The target was an Activator of Hsp90 ATPase homologue 1/2-like C-terminal domain-containing protein from Bacteroidota.

Target sequence: MEQLRFDQFTKKIYIKAPLQKLYWCWATKAGIETWFLRKAVYTASDGDTRKPDDFIQSGDTYTWEWHNWDGQEKGTILQANGKDFLDFSFANDVCKVSVKLEEKERATLLTLKQYDMPTDEETKMNIYNGCSCGWTFWLANLKAYLEHGIVLNETEFDLTDIPQAGHVYVNM

Starting minibinder: NPFTGPYEKVFKEVKKVLEKDYGWDVKNLTEDQKKIVMEAAFNVLQAQQNGEVFTEEMVRRVVKETIKEFKARQ

Structure prediction before any mutation:
């Protein structure tokens, strides 16, 4: 505990799915909308909108919307190698996230790192704590989706207007 | 994003009240002012849990009470 850093954290999960499927799930509009987002729009640096199955590229910008949240988040794809690594700005450019995929015998290991977070107390509460919990749930949702064809995120009740919903409900 | 939304909005409204009503430079808070922001944010969240509607009026009341309590224990 004495070596804890609040400017970054790492989450790991084994998912019994091909690496290529996991990359698609993260790196396309069609893919990320199956497990994470209500809506993703990617714009290439030349201004063109990526098609649903187009792989995102370095320099693309994104607009993301979630199911039980009525805002928009905007950011930039910093790296996307077409295979097993993504790096993007997050939390409206407050920090960055990388995703690395590694093939194992019967599964793919996904390593998510959120980094470059400011370490003031407000950011620790809002971003370090909030995103550490949020990614834990959403990575588990990805595993449920890919292994069992189900989603765990809330789809029966509209949580959008519930006060503190994002810090109280585990699955939004 | 939904991971941070409720807390971010509360902090924003608390800072807005402090800037507007008390003249604070919310971009250059002192250490005591940072503590007051955190306490006010927690008190607003507690008020919401207790059923109060999140309004500018509620935030103003909570900020005023928080400053008063903070000064009283100094």
């Amino acid at each position: 505990m004495e070596q804890l850093r609040f400017d970054q954290f790492t989450k790991k999960i084994y998912i019994k799915a091909p690496l290529q499927k996991l990359y698609w799930c993260w790196a396309t509009k069609a893919g990320i909308e199956t497990w994470f987002l209500r809506k993703a729009v990617y714009t290439a640096s030349d201004g063109d909108t990526r098609k649903p199955d187009d792989f995102i590229q370095s320099g693309d910008t994104y607009t993301w919307e979630w199911h039980n949240w009525d805002g928009q988040e905007k950011g930039t794809i910093l790296q996307a190698n077409g295979k097993d690594f993504l790096d993007f700005s997050f939390a409206n450019d407050v920090c960055k996230v990388s995703v690395k995929l590694e093939e194992k015998e019967r599964a793919t290991l996904l390593t998510l790192k959120q980094y470059d977070m400011p370490t003031d107390e407000e950011t620790k509460m809002n971003i370090y704590n909030g995103c550490s919990c949020g990614w834990t749930f959403w990575l588990a949702n990805l595993k449920a989706y890919l292994e069992h064809g189900i989603v765990l995120n809330e789809t029966e009740f509209d949580l959008t207007d519930i006060p503190q919903a994002g810090h109280v409900y585990v699955n939004m | 994003n939904p991971f941070t939304g409720p807390y971010e909005k509360v902090f924003k409204e608390v800072k807005k009240v402090l800037e507007k009503d008390y003249g604070w430079d919310v971009k250059n808070l002192t250490e005591d002012q940072k503590k007051i922001v955190m306490e006010a944010a927690f008190n607003v969240l507690q008020a919401q849990q207790n059923g109060e509607v999140f309004t500018e009026e509620m935030v103003r009341r909570v900020v005023k009470e928080t400053i008063k309590e903070f000064k009283a224990r100094q």

All structures and binding effects were computed rather than measured, and could be mistaken.

In the first step, L45→F/F54→L/M58→L was predicted to be highly favorable to binding. In binder helix 2, L45 had rested against target M125, whereas F45 reached both M125 and H167, suggesting that the larger ring bridged them. Binder L54 only grazed target P163, and position 58 made no lasting contact. Elsewhere, binder Y7 and E8 gained packing against target G130 and N126, respectively, and binder Q48 formed a hydrogen bond to target H167. The three substitutions, whose effects could not be separated, entered the working design.

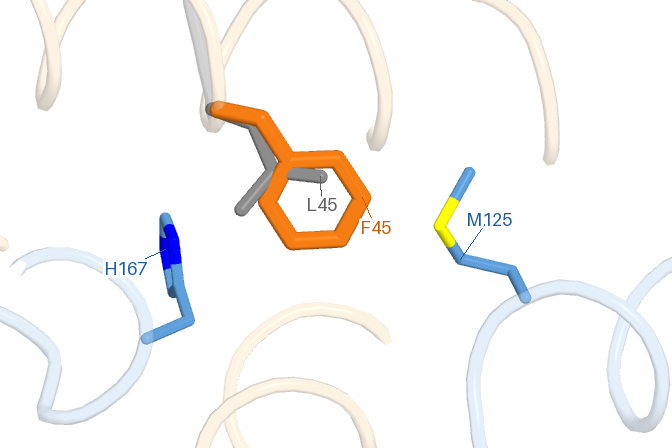
Binder L45→F beside target M125 and H167, with the old side chain gray, the new one orange and target residues blue. In every panel, a dashed line is a polar contact in that particular model; only those that persist from model to model count as bonds in the text.

A computed assessment of W24→F/F42→L indicated that it helped binding. Binder loop position 24 had no steady target contact with either side chain. In helix 2, F42 by then had none either, and L42 merely brushed target M125. Although binder P6 gained contact with target W69, the contacts did not clearly explain the improvement. Both substitutions were kept.

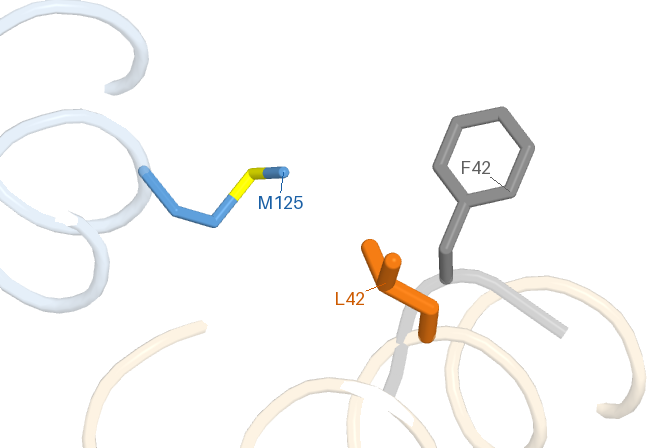
Binder F42→L beside target M125.

Placed in the working design, F3→Y/V53→L shifted predicted binding sharply for the worse. F3, in the binder's N-terminal loop, had occupied a hydrophobic pocket formed by target F36, F90, C131, G134, W135 and W138, while binder V53 had touched target P163. The variant could not be placed reliably and was dropped. Burying a tyrosine hydroxyl in that pocket may have been costly, although V53→L could also have contributed.

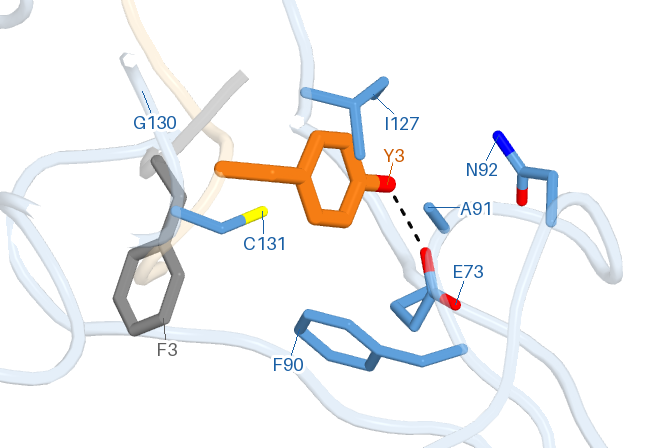
Binder F3→Y with target E73, F90, I127 and C131.

Following P2→E/E8→R/F11→D, the modeled complex was far less stable. Binder P2 had lain against target W66, W69 and M172. In helix 1, E8 had contacted target N126, and F11 had covered target E122, M125 and N126. No dependable pose emerged, but carboxylates would plausibly suit neither the tryptophan surface nor the vicinity of acidic E122. The working design was unchanged.

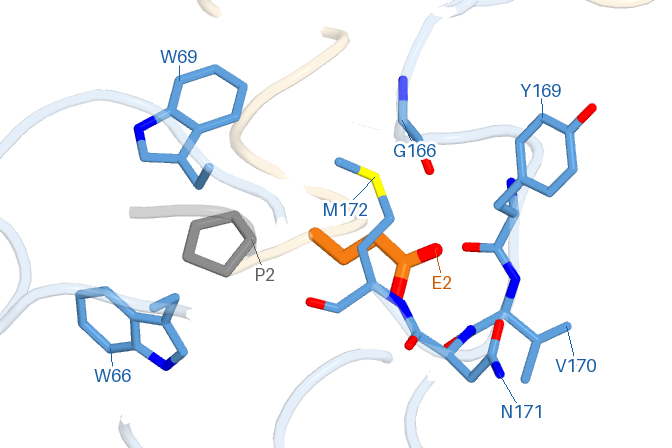
Binder P2→E, overlaid on the earlier pose, with target W66, W69 and M172.

The next step modeled Q48→I/V53→E, which appeared to enhance binding. In binder helix 2, I48 gave up the glutamine's hydrogen bond to target H167 but packed against both H167 and Q164. Loop residue E53 lost the valine's contact with target P163 and only skimmed Q164. Hydrogen bonds to target H167 appeared from binder P6 and Q49, and binder M38 reached target E122. These gains may have outweighed the losses, and both substitutions were carried forward.

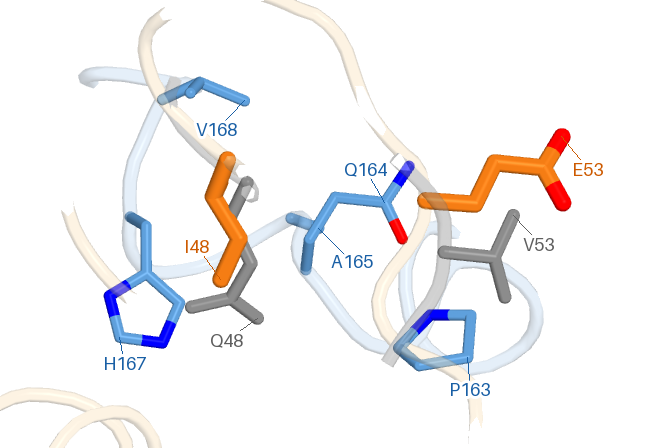
Binder Q48→I/V53→E with target P163, Q164 and H167.

T4→I/Y7→R/E8→F, all in binder helix 1, was expected to weaken binding. I4 added target A91 to the threonine's contacts with N126 and I127. Binder R7 kept the tyrosine's hydrogen bond to target N129 and added one to the M125 backbone, but lost G130 and H167. Binder F8 scarcely reached target N126, where E8 had packed. Reduced packing at positions 7 and 8 was a possible cause, and the set was not adopted.

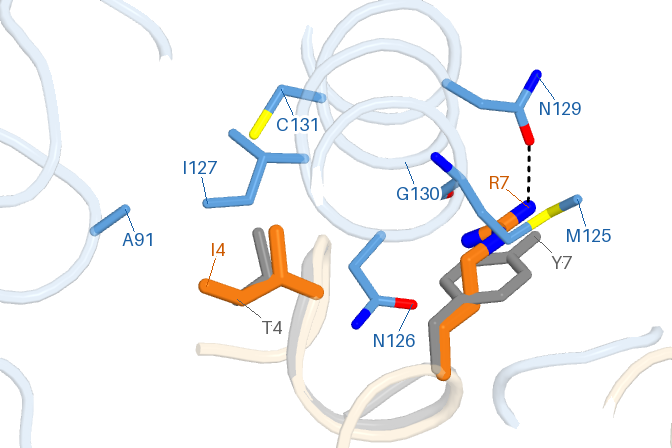
Binder T4→I/Y7→R with target A91, M125, N126, I127 and N129.

In the model, P2→M/F11→K/K15→R seemed highly unfavorable to binding. Binder M2 retained the proline's partners and added target W138. Binder K11 formed a salt bridge with target E122, but the phenylalanine's packing disappeared, and R15 lost the bridge that K15 had made to E122. Binder Y7 also lost target N129 and G130. A relocated salt bridge apparently could not replace aromatic packing, and the variant was discarded.

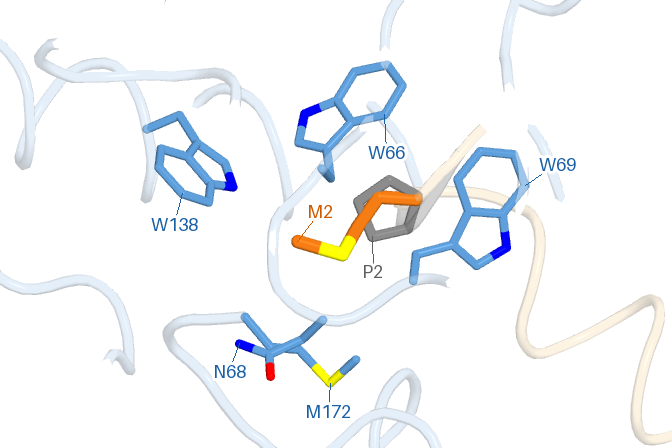
Binder P2→M with target W66, W69, W138 and M172.

For F3→H/G5→W, the calculation suggested severe harm to binding. Histidine offered a smaller, more polar ring to the hydrophobic pocket, and tryptophan added bulk where binder G5 had just touched target W69. Either could have disrupted the fit, but the variant had no trustworthy pose and was not kept.

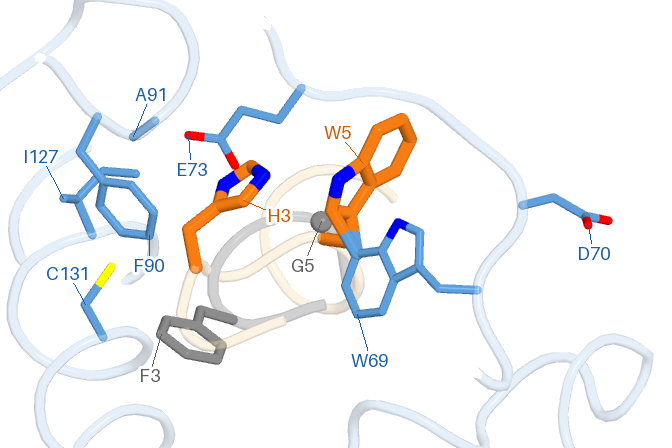
Binder F3→H/G5→W with target W69, E73, F90 and C131.

Introducing P6→F/E53→V moved predicted binding strongly in the unfavorable direction. Early in binder helix 1, P6 had contacted target W69, G166 and H167, with a backbone hydrogen bond to H167. F6 instead lay against target P163, Q164 and H167 without that bond, and the restored V53 made no stable contact. Binder F45, I48 and Q49 all lost contacts with target H167, suggesting that the bulky ring displaced helix 2. Neither substitution was retained.

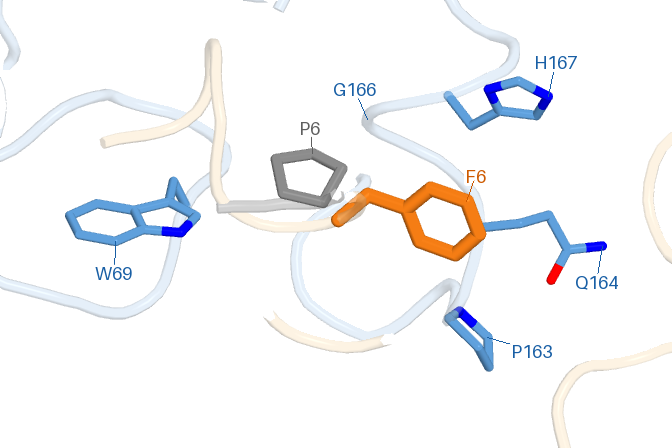
Binder P6→F with target W69, P163, Q164, G166 and H167.

After Y7→S/F11→S, the predicted complex was much less stable. The two binder rings had together covered the helical target surface around M125 and N126. Serines were probably too short and polar to replace them, although their contacts could not be established. The working design stood.

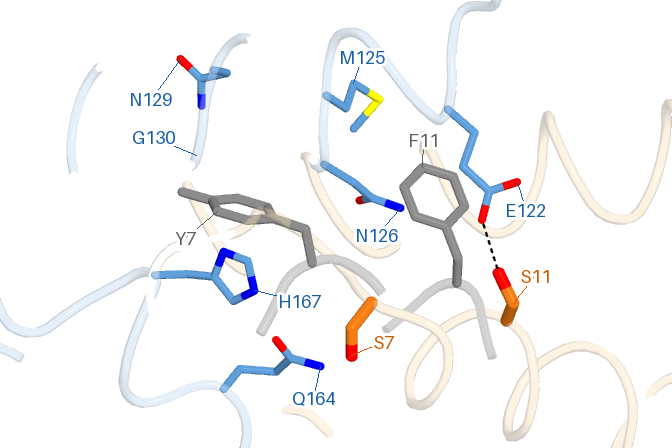
Binder Y7→S/F11→S with target E122, M125, N126 and N129.

When F3→N/Y7→T was modeled, it appeared to impair binding greatly. Binder N3 hydrogen-bonded to target E73 and touched F90 and A91, leaving most of the pocket, into which binder P2 partly moved. Binder T7 hydrogen-bonded to target M125 and N126 but no longer reached N129, G130 or H167. The new polar contacts seemingly did not repay the lost aromatic burial, and the pair was set aside.

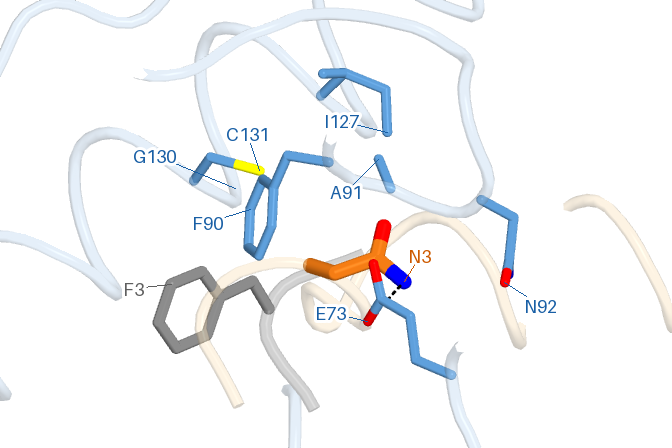
Binder F3→N with target E73, F90 and A91.

The prediction for K15→E/F45→Y was much weaker binding. Binder E15 put a negative charge beside target E122, where K15 had formed a salt bridge. Binder Y45 preserved the packing against target M125 and H167. Repulsion was therefore the likelier cause, though a cost from the added hydroxyl was not excluded. Both substitutions were dropped.

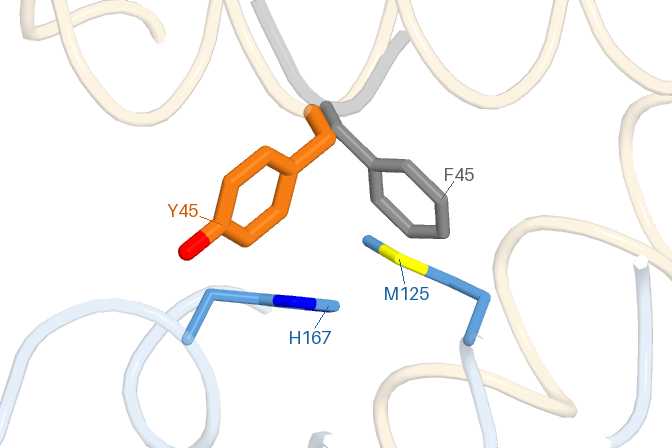
Binder F45→Y with target M125 and H167.

Within the working design, P2→M/P6→Q/L54→W was computed to be very unfavorable to binding. Binder M2 again added target W138, while binder Q6 kept target G166 and H167 but lost W69. Binder L54 had by this stage packed against target P163 and Q164, with a backbone hydrogen bond to Q164; its replacement retained only P163. These losses may have outweighed the added contact, and the set was rejected.

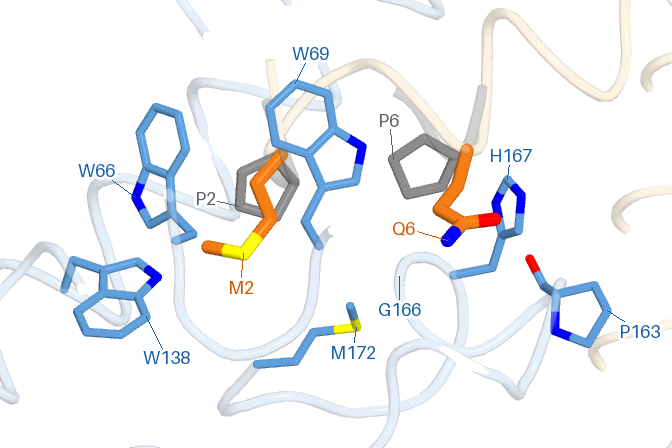
Binder P2→M/P6→Q with target W66, W69, W138 and H167.

Evaluation of F3→S/Y7→R/E8→P suggested that it badly hurt predicted binding. It removed the binder rings that had filled the pocket and lain against target M125 and N126. Proline, replacing a glutamate that had touched target N126, may also have distorted helix 1. No reliable bound arrangement was found, and the variant was not retained.

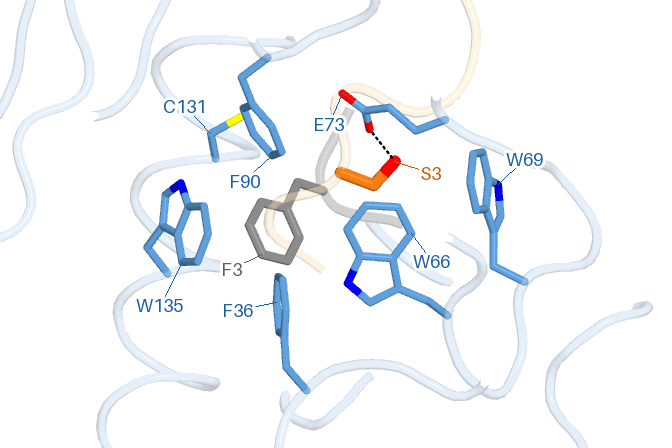
Binder F3→S with target F36, F90, C131 and W135.

P6→V/L42→K produced a large unfavorable shift in modeled binding. Binder V6 touched target Q164, G166 and H167 but lacked the proline's W69 contact and backbone hydrogen bond. Binder K42 packed against target M125, which leucine had only brushed. Hydrogen bonds around target H167 rearranged, and binder E8 and F11 lost target N126, suggesting that helix 1 sat differently. The working design was left as it was.

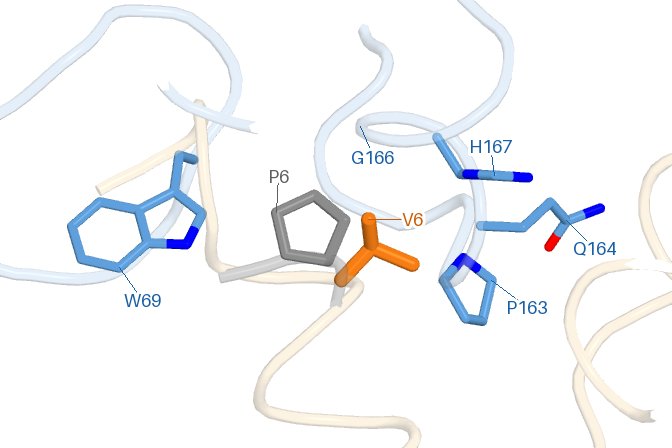
Binder P6→V with target W69, Q164, G166 and H167.

Following F11→Y/K15→G/Q49→M, the computed complex was far less stable. The substitutions added a hydroxyl to the binder ring beside target M125 and removed the side chains that had paired with target E122 and the H167 backbone. Glycine may also have loosened helix 1. The pose was too uncertain to distinguish these explanations, and the set was discarded.

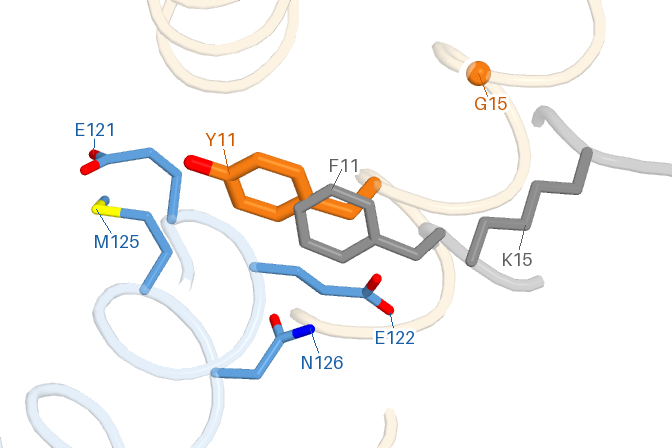
Binder F11→Y/K15→G with target E121, E122, M125 and N126.

The best design carried W24→F/F42→L/L45→F/Q48→I/V53→E/F54→L/M58→L. Its interface was modeled with confidence, and it was predicted to bind far better than the starting minibinder.

Final sequence: NPFTGPYEKVFKEVKKVLEKDYGFDVKNLTEDQKKIVMEAALNVFQAIQNGEELTEELVRRVVKETIKEFKARQ

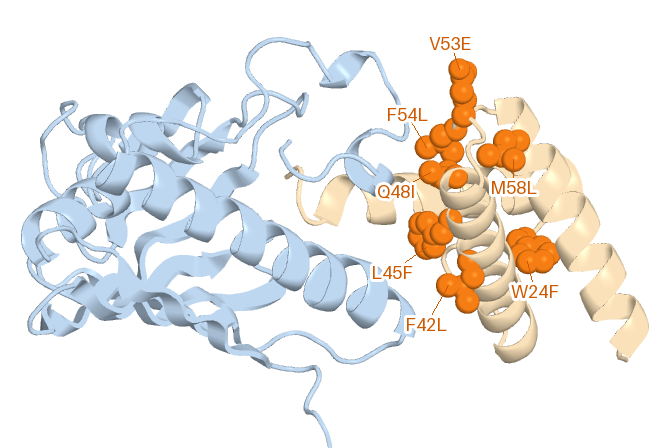
The final complex, with the target pale blue, the binder pale orange and side chains that differ from the start as orange spheres.

Overall, the predictions favored a binder with F3 in the target's aromatic pocket, P2 against target W66, W69 and M172, and P6 between target W69 and H167. Along helix 1, they favored aromatic Y7 and F11 over target M125 and N126, with K15 pairing with target E122. Around target M125, P163, Q164 and H167, they favored hydrophobic binder residues F45, I48 and L54, supported by a hydrogen bond from Q49. Because substitutions were always combined, each positional preference remained an inference. The predictions disfavored more polar residues at binder position 3, replacement of either proline, loss of the rings at 7 and 11, and negative charge near target E122.